A helical protein surface that mixes leucines and aromatic rings with amides and charged groups poses a double problem: a binder must cover the nonpolar patches without leaving the polar groups among them stripped of water and unpaired. The target here is an ATPase from Prochlorothrix hollandica, or possibly one domain of it, and the binder is a 64-residue miniprotein. All structures and binding effects described here come from computation, not measurement.

Target sequence: MVAGTREPGGKYEEALPLLERSLAIREQELGANDPSTATSLNNLALLYQSMGRYEEALPLFQRAVEIATQTLGPDHPNTQLFKQNLQILRDSLNP

Starting binder: MPPLKELSPAEREELFRIFREGGDEFGEATRRAAARLGLSPREVQHYRVDFLVEVAREELRRRR

At the start, D24 in a binder loop forms a salt bridge with target R26. In the binder's second helix, F26 rests on target T39 and N43, and the backbones of F26 and G27 hydrogen-bond to target N78. The third helix lays Q45, V49, L52, V53 and A56 along a stretch that includes target L46, N43, Y12 and L18. Every mutation is in the binder, and each design is made from the working design, the best so far, and compared with it.

Should P41V+R57Y+L60F be made, recognition of the target is predicted to continue essentially unaltered. V41 and F60 inherit the contacts with target Q84 and L18. Y57 trades a salt bridge to target E14 for a hydrogen bond, and no longer sets a positive charge near target R6. Gains and losses may cancel, and the starting binder remains the working design.

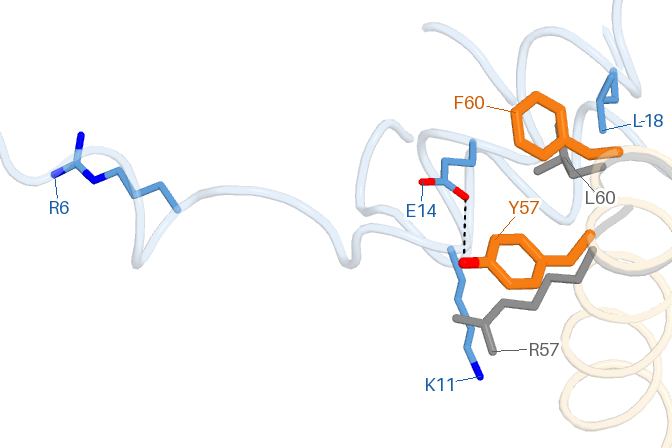
R57Y and L60F near target R6, K11, E14 and L18, with old side chains gray, new ones orange and target residues blue. Only one of the repeated predictions is pictured each time, with dashes for its possible hydrogen bonds; some don't hold up in repeat predictions, and the text doesn't count them.

The binder with D24E+G27A+R48Y is expected to bind about as avidly as the working design. E24 gives up the salt bridge to target R26, and binder F26 loses its contacts. In possible compensation, A27 lies against target P77, N78 and L81, and Y48 hydrogen-bonds to target N43. These mutations are not kept.

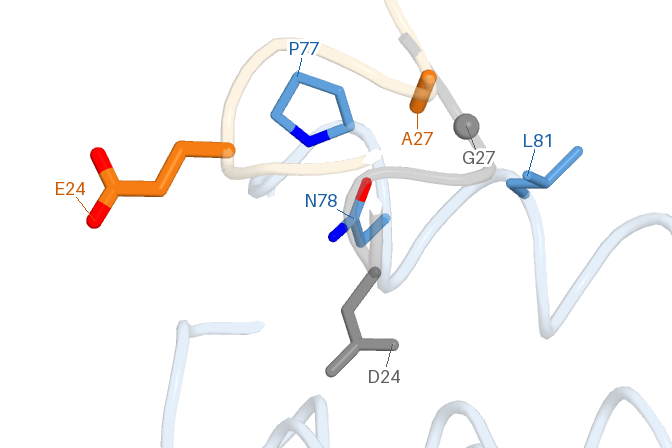
D24E and G27A with target P77, N78 and L81, the old binder overlaid on the new pose.

The binder bearing H46R+L52Q+R57E is modelled as engaging the target far less tightly. Binder position 46 makes no lasting contact either way, Q52 still meets target N43, and E57 pairs with target K11. Yet the binder shifts, breaking the bridge from D24 to target R26 and the hold of F26 on target N43 and N78. The new ion pair apparently cannot repay those losses.

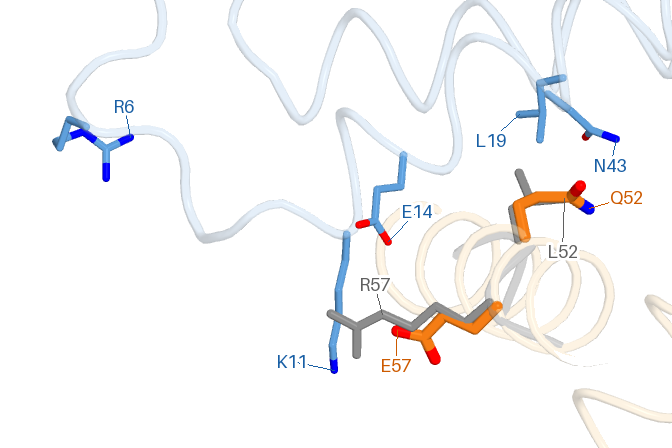
R57E and L52Q with target R6, K11, E14, L19 and N43.

With F26N+E28V+T30F, predicted recognition deteriorates sharply. The small, polar N26 only grazes target N78, where phenylalanine covered T39 and N43. V28 reaches target P77, but F30 loses threonine's contact with target L81, and the G27 backbone releases target N78. Loosening of this whole segment is a plausible cause.

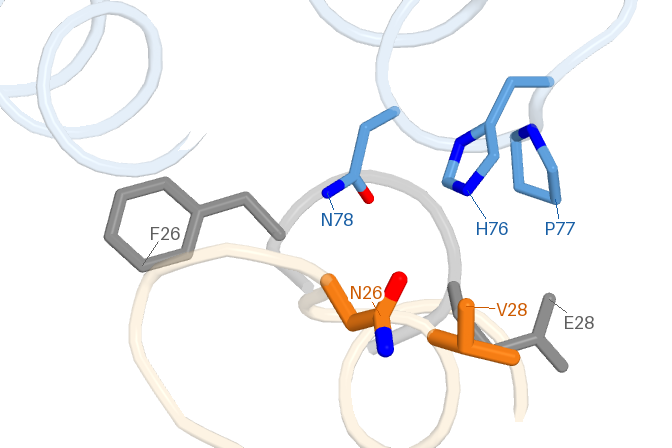
F26N and E28V near target H76, P77 and N78, the old binder overlaid on the new pose.

F26H+G27L+E59W is expected to bind much less avidly than the working design. No reliable bound arrangement emerges, so only the old contacts offer clues. E59 had no steady partner, whereas F26 and G27 both bonded to target N78 through their backbones. A leucine may be too bulky for so close an approach.

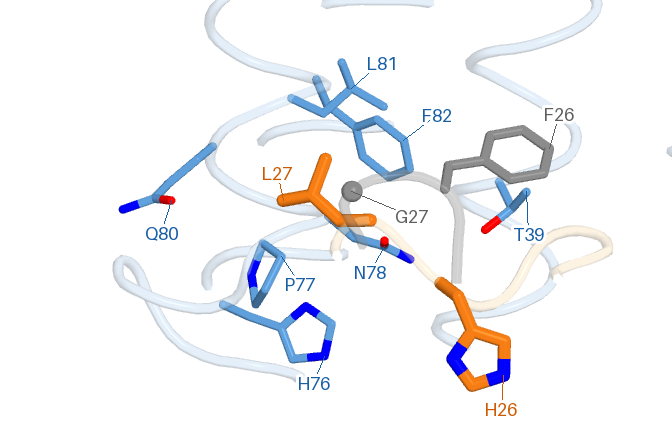
F26H and G27L overlaid on the earlier pose, with target T39, H76, P77, N78, Q80, L81 and F82.

G27R+V53K likewise gives a far looser predicted engagement, with no dependable docking geometry. Arginine puts a long side chain where glycine approached target N78. Lysine replaces a valine that sat against target K11 and Y12, potentially bringing like charges together. Either could be responsible.

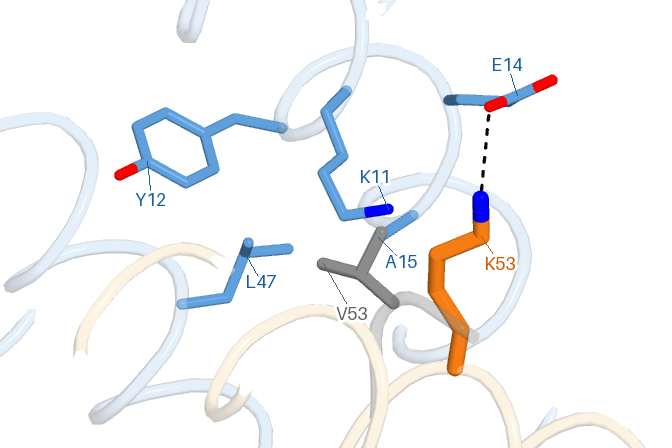
V53K with target K11, Y12, E14, A15 and L47.

Should E25Y+R48K be made, recognition is computed to deteriorate greatly. E25 hardly reached the target, while Y25 hydrogen-bonds to target N42 and N43 and rests on L81 and F82. But the binder moves, D24 loses target R26 and N78, and K48 lacks the arginine's contact with target L46. The ring seems to win its place at its neighbors' expense.

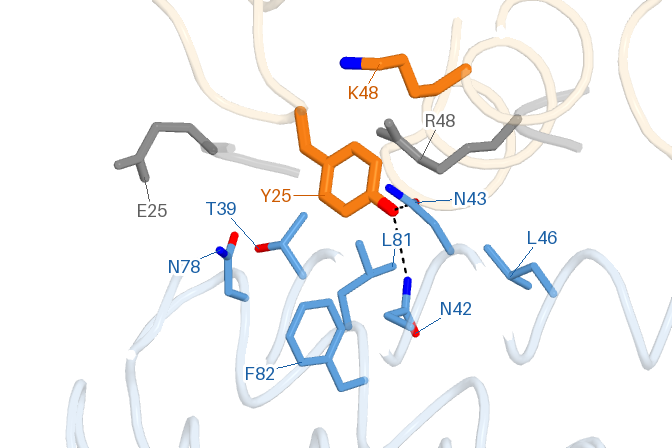
E25Y and R48K with target T39, N42, N43, L46, N78, L81 and F82.

The binder with E25D+F26P+L60E is predicted to bind more avidly, and it becomes the working design. P26 nestles among target T39, N78, L81 and F82, reaching hydrophobic residues that phenylalanine did not. Proline also restricts the backbone and may help start the second helix. D25 remains marginal, E60 mostly withdraws from target L18, and binder R31 gains a hydrogen bond to target Q80. Proline is the likeliest contributor, although it is not tested alone.

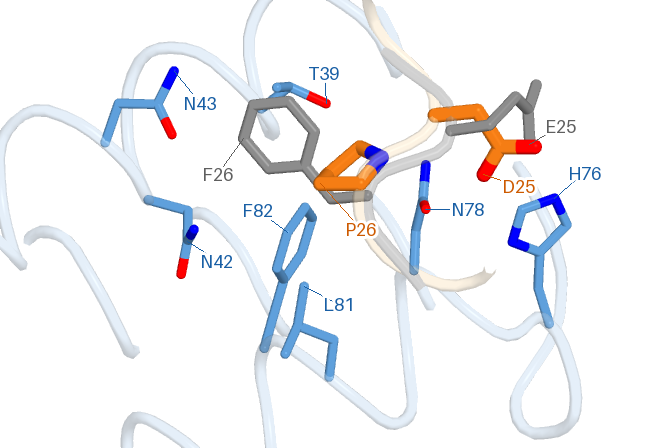
F26P and E25D with target T39, N42, N43, H76, N78, L81 and F82.

The binder bearing Q45L+L52D+A56V is expected to engage far less tightly, and no convincing complex forms. Q45 had been hydrogen-bonding to target Q49 and N85, which a leucine side chain cannot do. Aspartate brings charge to the spot where L52 met target N43, and valine adds branching where alanine fitted against target A15 and L18.

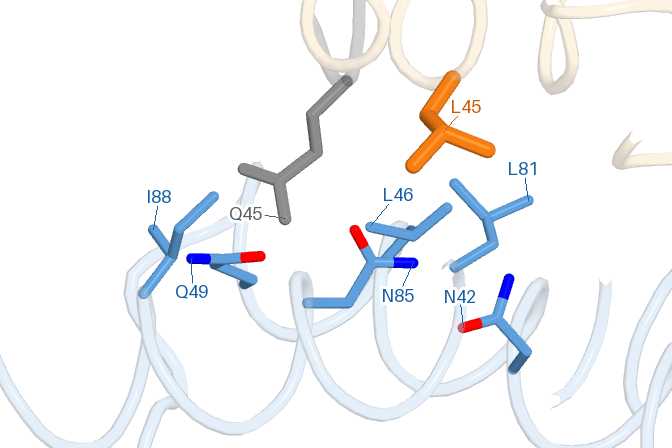
Q45L with target N42, L46, Q49, L81, N85 and I88.

With D24E+D25E+A56L, predicted recognition declines. E24 retains the bridge to target R26, but its backbone bond moves from target T39 to N78, while E25 stays peripheral. L56 touches target L18 and L19 instead of A15 and L18, and binder R31 lets go of target Q80. The longer side chains may fit less snugly.

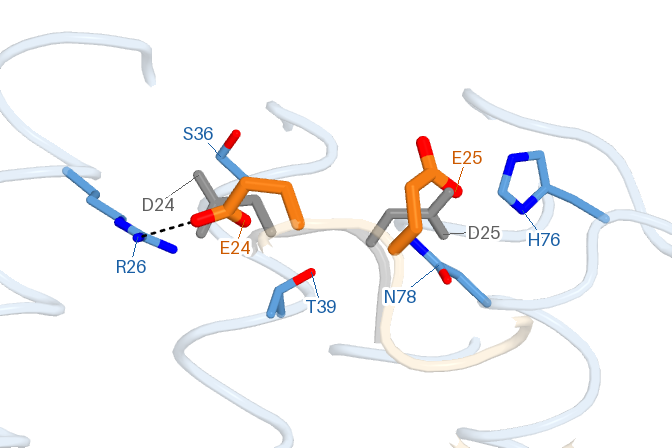
D24E and D25E with target R26, S36, T39, H76 and N78.

D50E+L52T+A56P is computed to bind far less avidly. E50 gains a salt bridge to target K11 and a hydrogen bond to Y12, but T52 leaves target N43 for L19, and P56 keeps only target L18. Proline within a helix removes a backbone hydrogen bond, so distortion of the third helix could outweigh the polar gains.

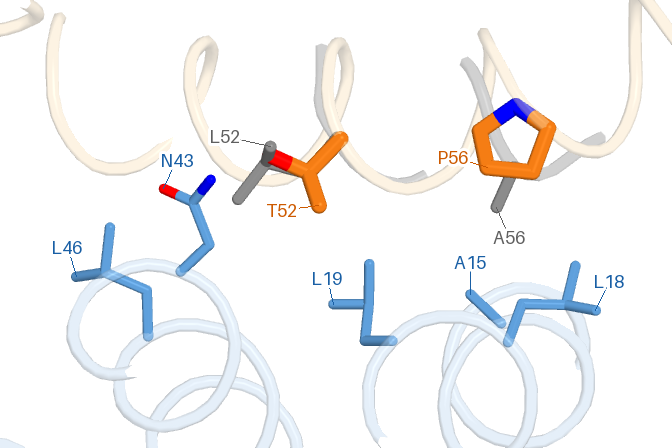
A56P and L52T with target A15, L18, L19, N43 and L46.

V49H+L52A+A56Q is predicted to engage much less tightly and yields no trustworthy placement. The original residues made nonpolar contacts with target L46, N43, A15 and L18. Shortening the leucine while making both flanking positions larger and more polar probably spoils the fit of this helical face.

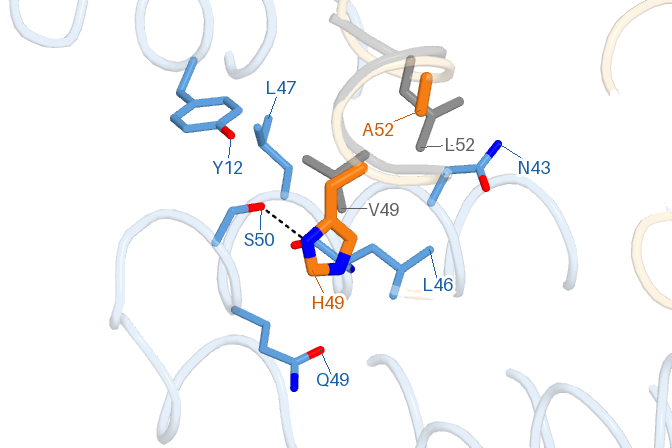
V49H and L52A with target Y12, N43, L46, L47, Q49 and S50.

Should T30D+E43D be made, recognition is predicted to improve, and both mutations are carried forward. D30 touches target L81 just as threonine did, and binder position 43 has no stable partner before or after. The contacts do not explain the gain.

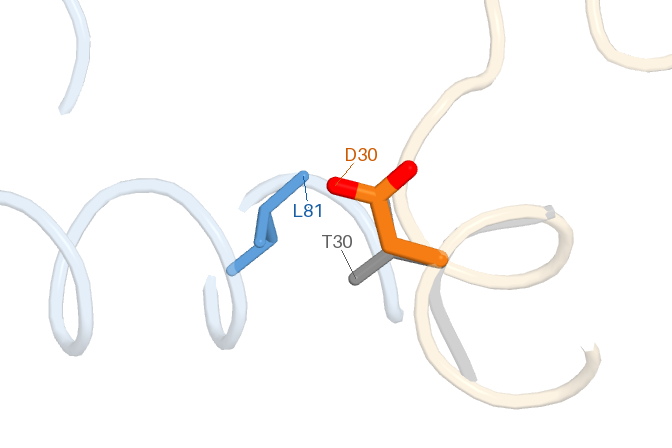
T30D beside target L81.

The binder with D30I+Q45E is expected to bind far less avidly than this new working design. I30 still touches target L81. E45 keeps a hydrogen bond to target N85 but loses Q49 and I88, and binder A56 parts from target A15. Glutamate cannot donate hydrogen bonds as glutamine does, and its charge may be costly beside target L46 and L81, though I30 could share the blame.

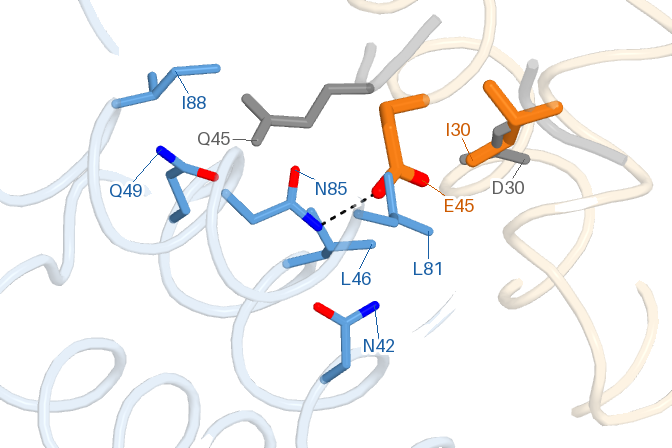
Q45E and D30I with target N42, L46, Q49, L81, N85 and I88.

The binder bearing E11Q+E28P+L37F is modelled as engaging more tightly and takes over as the working design. P28 settles against target P77, which glutamate merely brushed, and binder Q45 lies more closely on target N85. Q11 and F37 have no steady contact with the target. A rigid ring near the start of the helix may help, but indirect effects of the other mutations cannot be excluded.

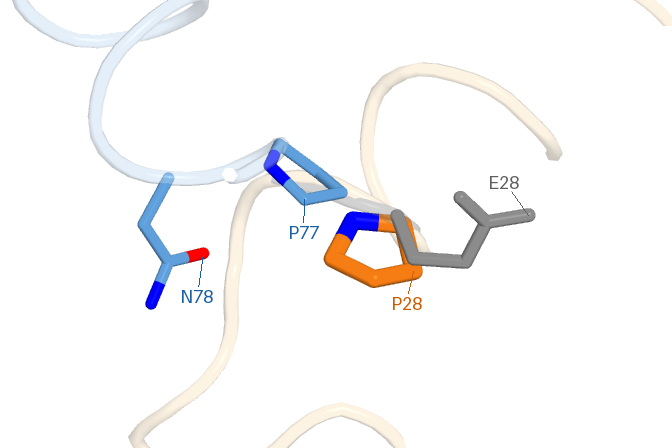
E28P with target P77 and N78.

With P26N+P41H+Q45F, predicted recognition falls steeply. N26 exchanges proline's broad packing for a hydrogen bond to target N43, and H41 leaves target Q84. F45 abandons target N85 and I88 to lie on Y12, L46 and S50. The binder shifts, and D25, G27 and P28 lose their hold on target N78 and P77, suggesting that the new contacts come at the price of the established fit.

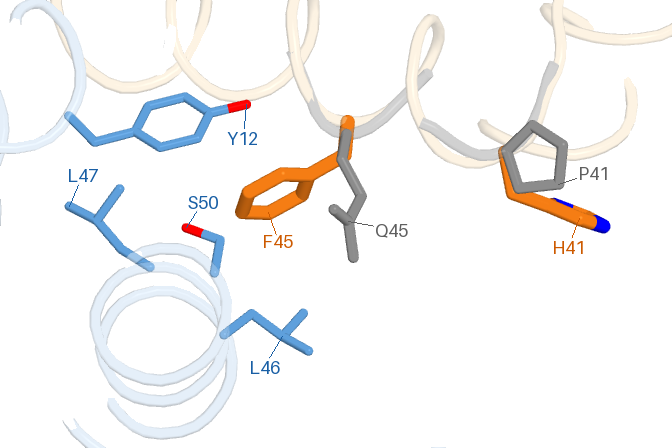
Q45F and P41H with target Y12, L46, L47 and S50, the old binder overlaid on the new pose.

G27K+R42Y+L52I is expected to bind much less avidly. Y42 preserves arginine's contact with target I88, but K27 loses the backbone bond to target N78, and I52 moves from target N43 to L19. As the binder slides, P26 releases target T39 and F82, and P28 releases P77. Bulk at binder position 27 is again a suspect.

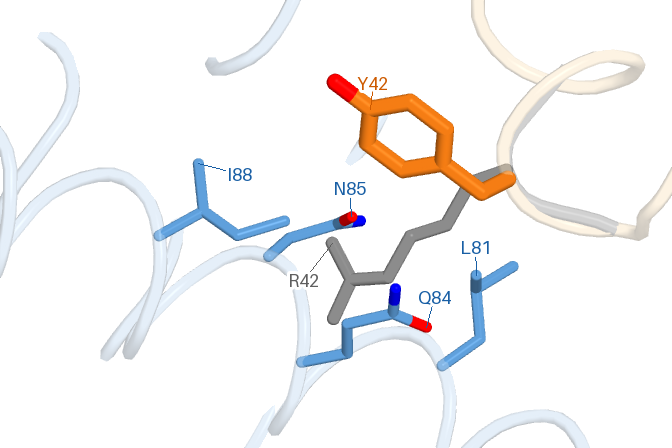
R42Y with target L81, Q84, N85 and I88, the old binder overlaid on the new pose.

D24E+G27A+R42E gives a looser computed engagement. E24 holds target R26 but drops the bonds to S36 and T39, while E42 still touches target I88. A27 keeps its backbone bond to target N78 and adds packing, yet binder P28, D30 and R31 lose target P77 and L81. Even a methyl group may wedge this segment away, although the same mutations at 24 and 27 were tolerated in an earlier setting.

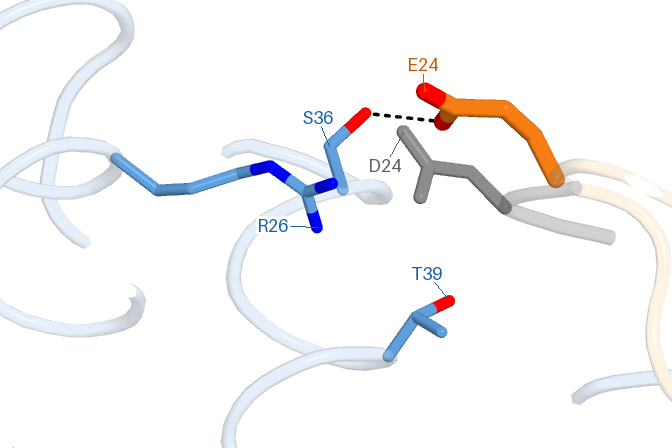
D24E with target R26, S36 and T39.

Should R42H+L52Y be made, recognition is predicted to deteriorate. H42 retains little of the contact with target I88. Y52 adds packing on target L19 and a hydrogen bond to N43, and binder R57 bridges to target E14. With so much gained, the contacts explain the decline poorly, and the working design stands.

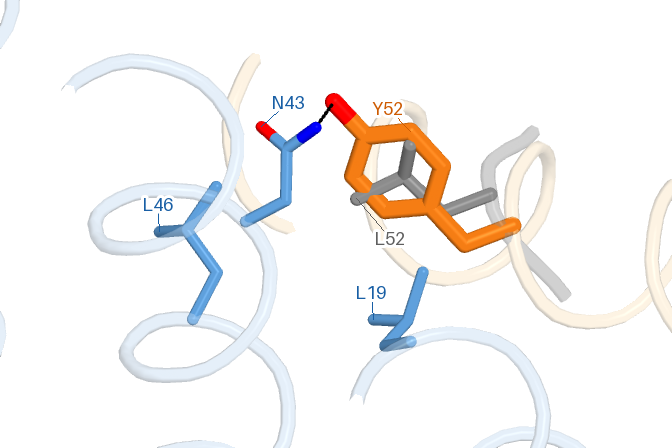
L52Y with target L19, N43 and L46.

The best design overall therefore carries E11Q+E25D+F26P+E28P+T30D+L37F+E43D+L60E. It is predicted to bind far better than the starting binder, through a confidently modelled interface.

Final binder: MPPLKELSPAQREELFRIFREGGDDPGPADRRAAARFGLSPRDVQHYRVDFLVEVAREEERRRR

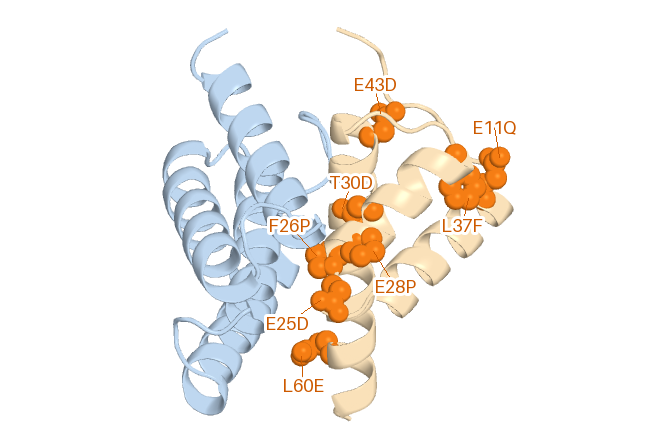
The final complex, with the target pale blue, the binder pale orange and side chains that differ from the start shown as orange spheres.

The predictions favor a compact, closely fitting turn at the start of the binder's second helix. Aspartate at 24 pairs with target R26 and bonds to S36 and T39. Proline at 26 covers target T39, L81 and F82, glycine at 27 lets the backbone reach target N78, and proline at 28 meets target P77. Along the third helix, they favor a neutral amide at 45 for target N85, aspartate at 50 for target K11, and modest nonpolar side chains: V49 on target Y12 and L46, L52 on N43, V53 on K11 and Y12, and A56 on A15 and L18.

Because the mutations come in groups, these preferences are inferences. The predictions disfavor designs with large residues at binder position 27, asparagine or histidine at 26, replacements for Q45 or L52, or added bulk or proline at 56. They also caution against pursuing an extra hydrogen bond or salt bridge when it displaces the contacts that already hold the binder in place.